Varying a minibinder against a transglutaminase-like superfamily protein

Target, a transglutaminase-like superfamily protein: MSLEFLNIANLLTKNQTLNQKIITLFYTVRDIPYGNIGSRNAIDVYKQNKGTCSGKHALLKELYVAIGVEVKEFIVMHSFNEIGVDFPKKVQQILDNTNIVDPHNFIKIKVNNQWLTIDATWNLQLKQFNFPINEIWNGNKSMPISVKCTNEVYETTQPEKLKKELIQKLPKKVQNQRLLFLKECTKWLDSV

Starting binder: MKTREELEDELIALRMRLQNLKRQLEMRRRRGGGRNSQYIFGILEEIVEVLKEIVEVLREMARQ

In silico complex, binder last:
Amino acid sequence: MSLEFLNIANLLTKNQTLNQKIITLFYTVRDIPYGNIGSRNAIDVYKQNKGTCSGKHALLKELYVAIGVEVKEFIVMHSFNEIGVDFPKKVQQILDNTNIVDPHNFIKIKVNNQWLTIDATWNLQLKQFNFPINEIWNGNKSMPISVKCTNEVYETTQPEKLKKELIQKLPKKVQNQRLLFLKECTKWLDSV
Amino acid sequence: MKTREELEDELIALRMRLQNLKRQLEMRRRRGGGRNSQYIFGILEEIVEVLKEIVEVLREMARQ
Repeated sequence: MSLEFLNIANLLTKNQTLNQKIITLFYTVRDIPYGNIGSRNAIDVYKQNKGTCSGKHALLKELYVAIGVEVKEFIVMHSFNEIGVDFPKKVQQILDNTNIVDPHNFIKIKVNNQWLTIDATWNLQLKQFNFPINEIWNGNKSMPISVKCTNEVYETTQPEKLKKELIQKLPKKVQNQRLLFLKECTKWLDSV
Repeated sequence: MKTREELEDELIALRMRLQNLKRQLEMRRRRGGGRNSQYIFGILEEIVEVLKEIVEVLREMARQ
């Protein structure tokens, strides 16, 4: 339990019931702009107001743990080529040349003795480009995972270690093109 | 006496609270309903309070 994240959670959810806090923290993290900042650290995502699925879910997990909510962390393999987003030409050209496989972070939280899927990856402003955003959540049901999932799903207490291992199994060209894709995608998203 | 870093963290949180209130307000305006004006007024009151808190944090930062 981190006092830093407890303090942040309290600032964000002042005067709320537990159920209201759970919902508020989801929307708070969901609306952090998506983009690569070179760090997956939860505090860096908070302070820099930017993160990918890895950092955003690390932050969301820390905030939920701070208010006493049980969290499980997951990785699912997917392809950005299948996500159905309206990428600009420069980004789409990378996808046209390479199948960009990526390990995607999401979490589950325990609410009323049930485990609910949570995915806060895409900020709401990305709706204009057809990102699969979880727009509305009332706190009592699982939401869809925000990528086109494969059957390759892992529960892990060390999602960043597992993610590194999974990426390293990919062909070197795919690894390099994945980094290029994420860089170009971040440049584009910073401009909108 | 709060540090600069603590004030910056508070400002980040206040901005995020404001963003959440704006989202709630937009959702209520789009959905409608019989109790909608009651909820809209409550959200607007909270927006005013968050704005007051932001001003106070900015004033404290300016004193440093």

The structures and binding effects described here may be plausible, but all are computed predictions rather than measurements.

1. Q: With the starting binder as the parent sequence, what do p.Glu10Ala and p.Met16Tyr do together? A: The variant is predicted to bind much more weakly. In the binder's first helix, Glu10 rests against target Leu11, while Met16 nestles among target Leu12, Thr28, Ile32 and Tyr46. The variant cannot be placed reliably on the target, so its contacts are unknown. A rigid aromatic ring may fit poorly where flexible methionine sat, but the effects of the two mutations cannot be separated.

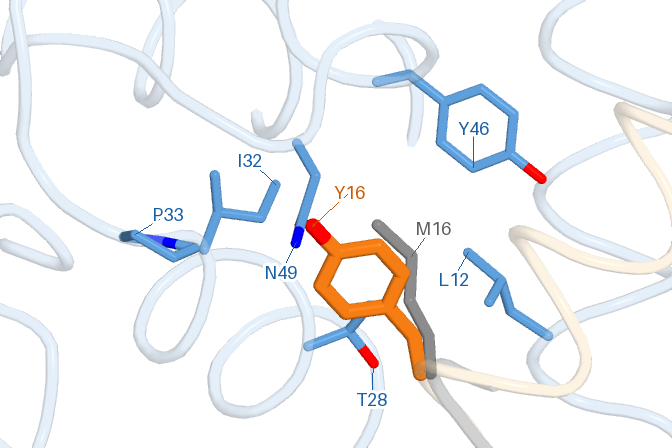
Binder p.Met16Tyr overlaid on the parent's pose near target Leu12, Thr28, Ile32 and Tyr46, with the old side chain gray, the new one orange and target residues blue. In every panel, a dashed line is a polar contact in that particular model; only those that persist from model to model count as bonds in the text.

2. Q: How does the binder fare with p.Glu5Asp and p.Glu10Gln, both in the first helix? A: It is predicted to bind far more weakly, and the parent sequence stays. Binder Glu5 forms a salt bridge with target Lys47, whereas Asp5 finds no lasting partner, perhaps because it is one carbon shorter. Gln10 only grazes target Leu11, against which Glu10 was packed. Either loss could contribute.

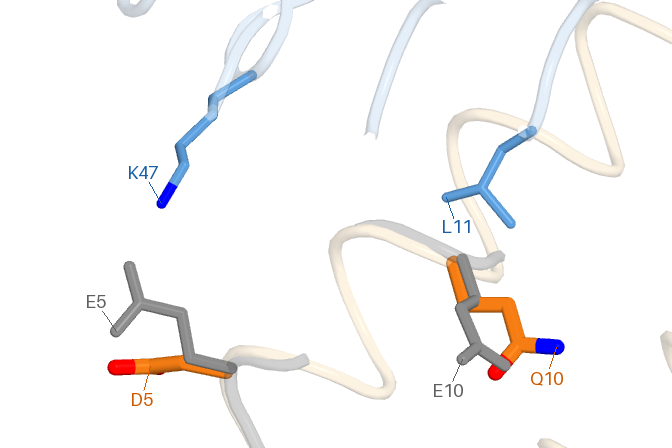
Binder p.Glu5Asp and p.Glu10Gln with target Leu11 and Lys47.

3. Q: What follows from p.Ile12Tyr with p.Arg17Asp in the same helix? A: Much weaker binding is predicted, so neither is kept. Binder Ile12 lies against target Tyr46 and Lys47, and Arg17 leans on target Leu12, close to the like charge of Lys14. No dependable bound arrangement emerges for the variant. Aspartate would remove that repulsion, but it may sacrifice the packing of arginine's long chain, or tyrosine may be too bulky at position 12.

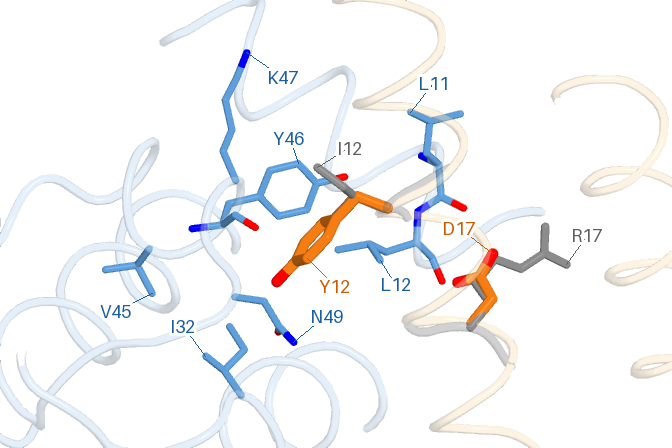
Binder p.Ile12Tyr and p.Arg17Asp overlaid on the parent's pose, with target Leu12, Tyr46 and Lys47.

4. Q: What happens with p.Asp9Leu, in the first helix? A: This variant is predicted to bind more tightly and becomes the parent sequence. Binder Asp9 has a salt bridge with target Lys47 and a backbone hydrogen bond with Tyr46. Leu9 keeps the hydrogen bond and trades the salt bridge for packing against target Glu4, Tyr46 and Lys47. Even charged residues offer hydrocarbon stems, and covering these and the tyrosine seems worth more than the ion pair, although binder Glu5 now sits near the like charge of target Glu4.

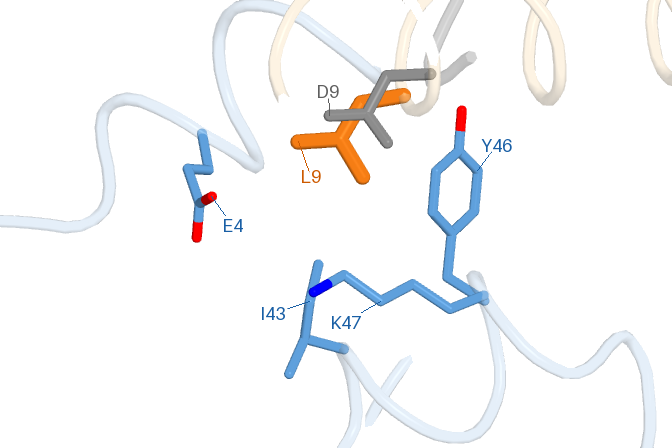
Binder p.Asp9Leu with target Glu4, Ile43, Tyr46 and Lys47.

5. Q: What is the effect of p.Met16Gln? A: The binder is predicted to hold on far more weakly, so methionine stays. Gln16 still meets target Thr28 but gives up Leu12, Ile32 and Tyr46, and binder Arg17 also comes away from Leu12. Glutamine is about as long as methionine, which suggests that its polar amide is a poor match for this largely nonpolar patch.

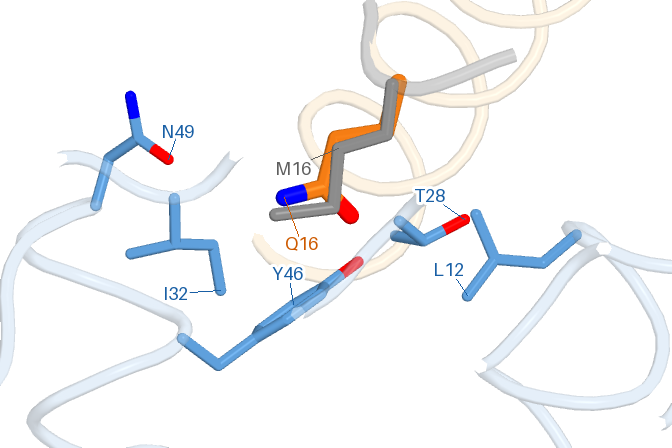
Binder p.Met16Gln with target Leu12, Thr28, Ile32 and Tyr46.

6. Q: How does p.Glu5Asn compare with the parent sequence? A: Predicted binding is about the same, and the mutation is not adopted. Binder Glu5 pairs with target Lys47 but also lies near the acidic Glu4, while neutral Asn5 only brushes both. Losing an attraction and a repulsion together may roughly cancel out.

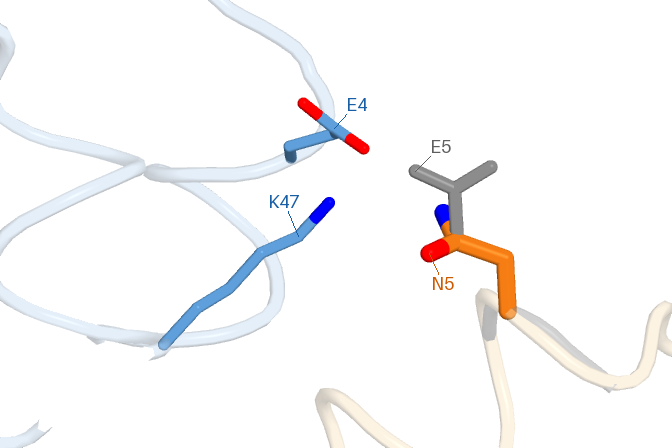
Binder p.Glu5Asn with target Glu4 and Lys47.

7. Q: What about p.Arg23His, further along the first helix? A: It is predicted to bind more weakly, and arginine is retained. Binder Arg23 lies against target Tyr27, despite the nearby positive charge of target Arg30. His23 loses that packing and makes only glancing contact with target Arg30, Asp31 and Leu124. Reaching the aromatic ring appears to matter more than easing the repulsion.

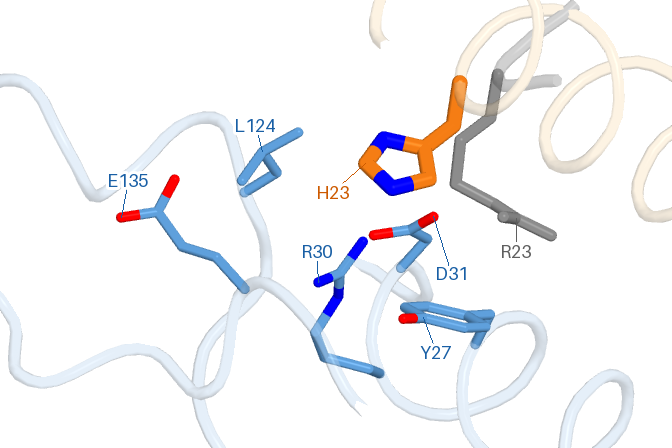
Binder p.Arg23His with target Tyr27, Arg30, Asp31 and Leu124.

8. Q: What comes of combining p.Leu9Ile and p.Asn20Glu? A: The variant is predicted to bind about as tightly as the parent sequence, which stays. Binder Ile9 keeps leucine's contacts and adds target Ile8. Further along the helix, Asn20's hydrogen bond to target Thr28 gives way to faint contact between Glu20 and target Thr24, Tyr27 and Thr28, and binder Arg17 leaves target Leu12. Gains may offset losses, or each may be small.

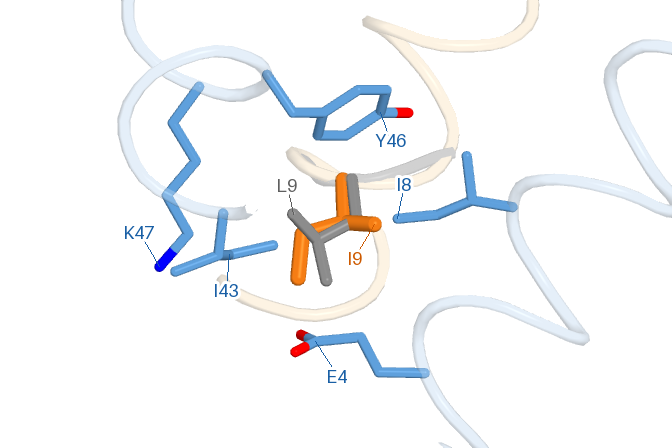
Binder p.Leu9Ile with target Glu4, Ile8, Tyr46 and Lys47.

9. Q: What does p.Met16Ala do? A: Weaker binding is predicted, and the mutation is dropped. The binder settles into a different pose, with Ala16 against target Tyr27 instead of methionine's partners Leu12, Thr28, Ile32 and Tyr46. A methyl group probably cannot span that patch. Taken with the glutamine variant, this suggests that position 16 needs both reach and nonpolar character.

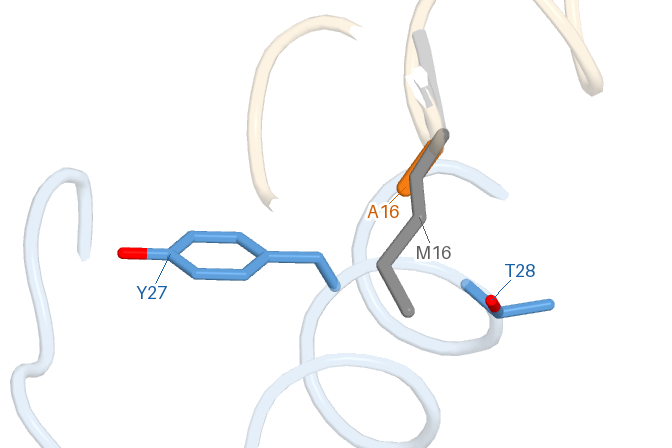
Binder p.Met16Ala with target Tyr27 and Thr28, the old binder superimposed on the new pose.

10. Q: How does p.Leu9Ile fare on its own? A: The prediction is essentially unchanged, so leucine stays. Binder Ile9 retains the packing and backbone hydrogen bond with target Tyr46, and exchanges Glu4 and Lys47 for Ile8. Either branched hydrocarbon seems to serve here. That also suggests p.Asn20Glu had little net effect in variant 8.

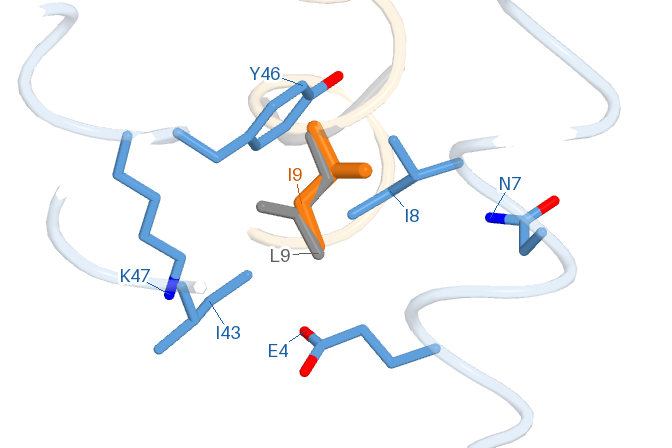
Binder p.Leu9Ile with target Glu4, Asn7, Ile8, Tyr46 and Lys47.

11. Q: What results from p.Glu10Asp with p.Met27Glu, both in the first helix? A: The variant is predicted to bind more tightly, and both mutations enter the parent sequence. Binder Asp10 stays against target Leu11 and adds a hydrogen bond to Asn7, while binder Glu5 is no longer close to target Glu4. Position 27 has no lasting contact before or after. The shorter acid may place its carboxylate better for Asn7, but neither mutation is tested alone, so the gain belongs to the pair.

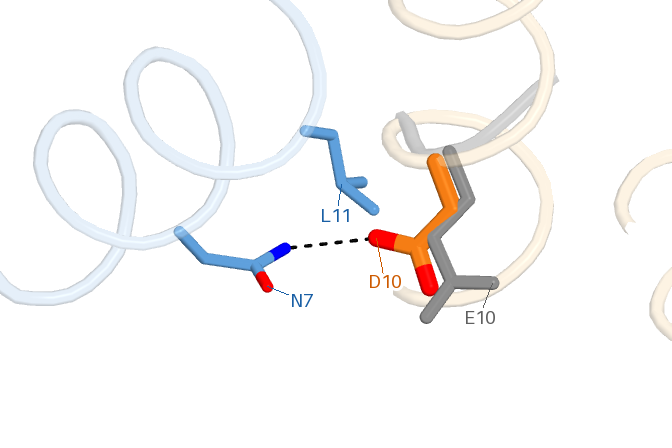
Binder p.Glu10Asp with target Asn7 and Leu11.

12. Q: How does the binder respond to p.Ala13Leu? A: It is predicted to bind much more weakly, so alanine remains. In the first helix, Ala13 fits against target Leu11 and Leu12 and shares a backbone hydrogen bond with Tyr46. The leucine variant yields no trustworthy pose to inspect. The helix probably lies too close to the target here to admit a larger side chain, even a hydrophobic one.

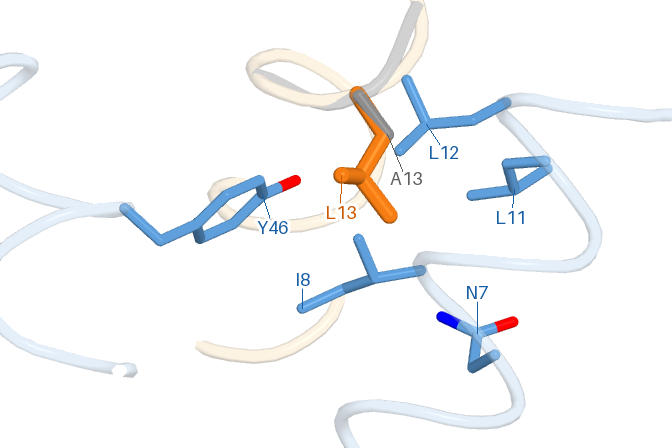
Binder p.Ala13Leu overlaid on the parent's pose, with target Ile8, Leu11, Leu12 and Tyr46.

13. Q: What do p.Arg28Gln in the first helix and p.Glu53Asp in the second do? A: Predicted binding hardly moves, and neither is carried forward. Position 28 has no regular target partner in either form. Binder Glu53's salt bridge with target Lys14 dwindles to slight contact with the shorter Asp53, and binder Arg23 is no longer near target Arg30. The bridge may be dispensable, or reduced repulsion may compensate for it.

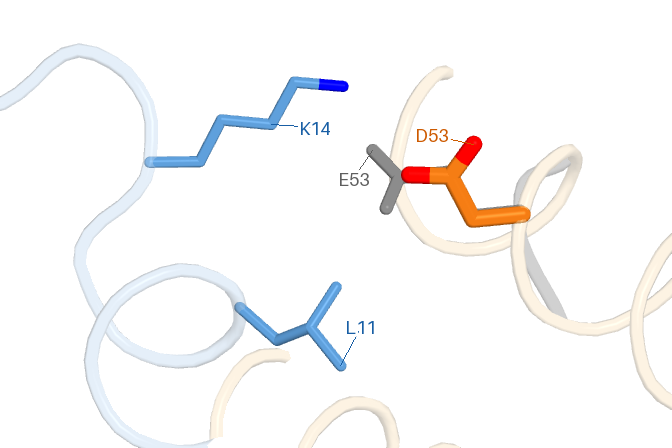
Binder p.Glu53Asp with target Leu11 and Lys14.

14. Q: What happens with p.Glu26Ala in the first helix and p.Arg35Ala in the second? A: The variant is predicted to bind about equally well, and the parent sequence stands. Neither binder position engages the target consistently before or after, so these charges seem to contribute little to the interface.

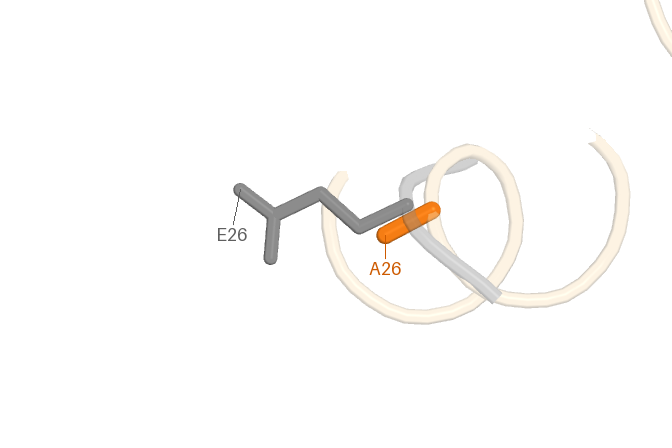
Binder p.Glu26Ala, with no target residue near enough to draw.

15. Q: What is the effect of p.Glu60Gln, late in the second helix? A: No appreciable change in binding is predicted, and glutamate stays. Neither the acid nor the amide makes sustained contact with the target, which probably explains the indifference.

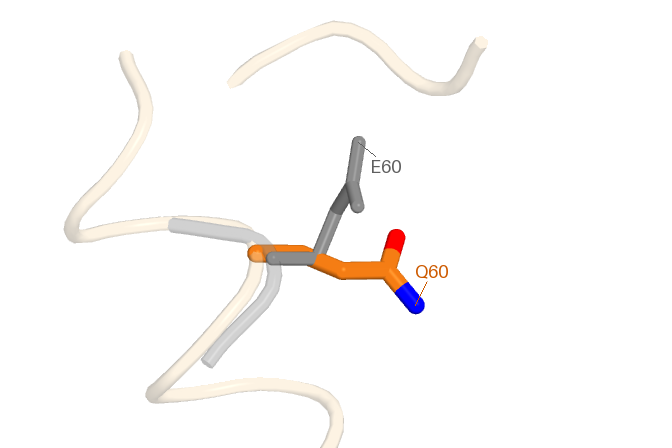
Binder p.Glu60Gln, with no target residue within drawing distance.

16. Q: What does p.Ala13Pro do? A: This variant is predicted to bind far more weakly and is set aside. The binder shifts, and Pro13 meets target Tyr27 instead of Leu11, Leu12 and Tyr46. Binder Leu9 loses its packing and hydrogen bond with target Tyr46, and Asp10 loses its bond to target Asn7. Proline adds bulk and lacks the amide hydrogen that a regular helix needs, so, like leucine, it may spoil a close fit.

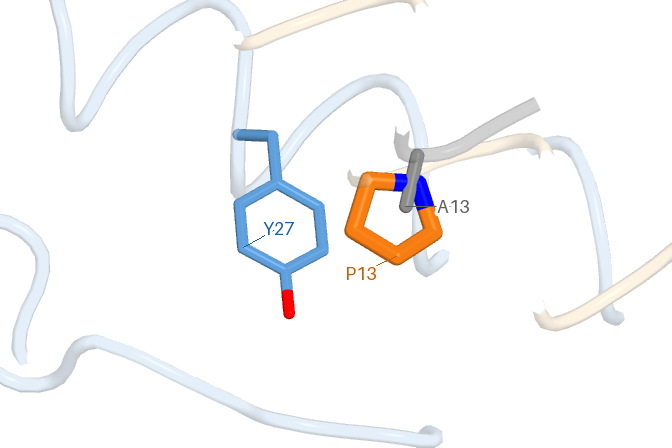
Binder p.Ala13Pro with target Tyr27, the old binder superimposed on the new pose.

The best design overall is variant 11, carrying p.Asp9Leu, p.Glu10Asp and p.Met27Glu. It is predicted to bind much more tightly than the starting binder, with a confidently modelled interface.

Final binder: MKTREELELDLIALRMRLQNLKRQLEERRRRGGGRNSQYIFGILEEIVEVLKEIVEVLREMARQ

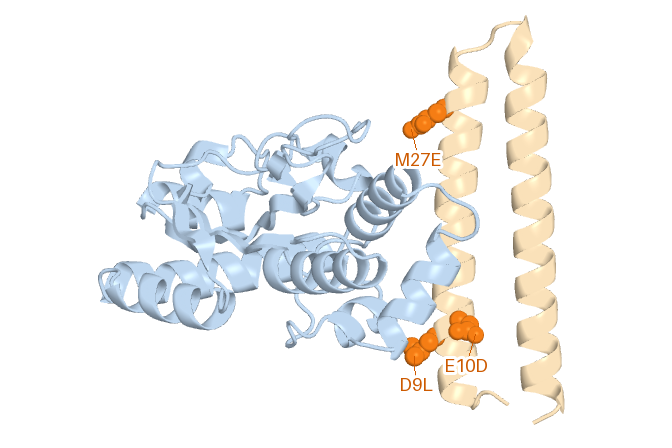
The whole final complex, with the target pale blue, the binder pale orange and side chains that differ from the start as orange spheres.

The predictions favor a binder whose first helix covers target Leu11, Leu12 and Tyr46. They prefer leucine or isoleucine at binder position 9, a small alanine at 13, long and nonpolar methionine at 16, and arginine at 23 to reach target Tyr27. Binder Asp10, which bonds to target Asn7, is favored together with Glu27. Binder Ile12 and Arg17 add packing and are worth retaining, though they were only changed as a pair. The polar contacts at binder positions 5, 20 and 53 look more negotiable, and positions 26, 28, 35 and 60 tolerate the changes tried. The predictions argue against bulk or proline at 13, a polar or tiny side chain at 16, and the shorter histidine at 23.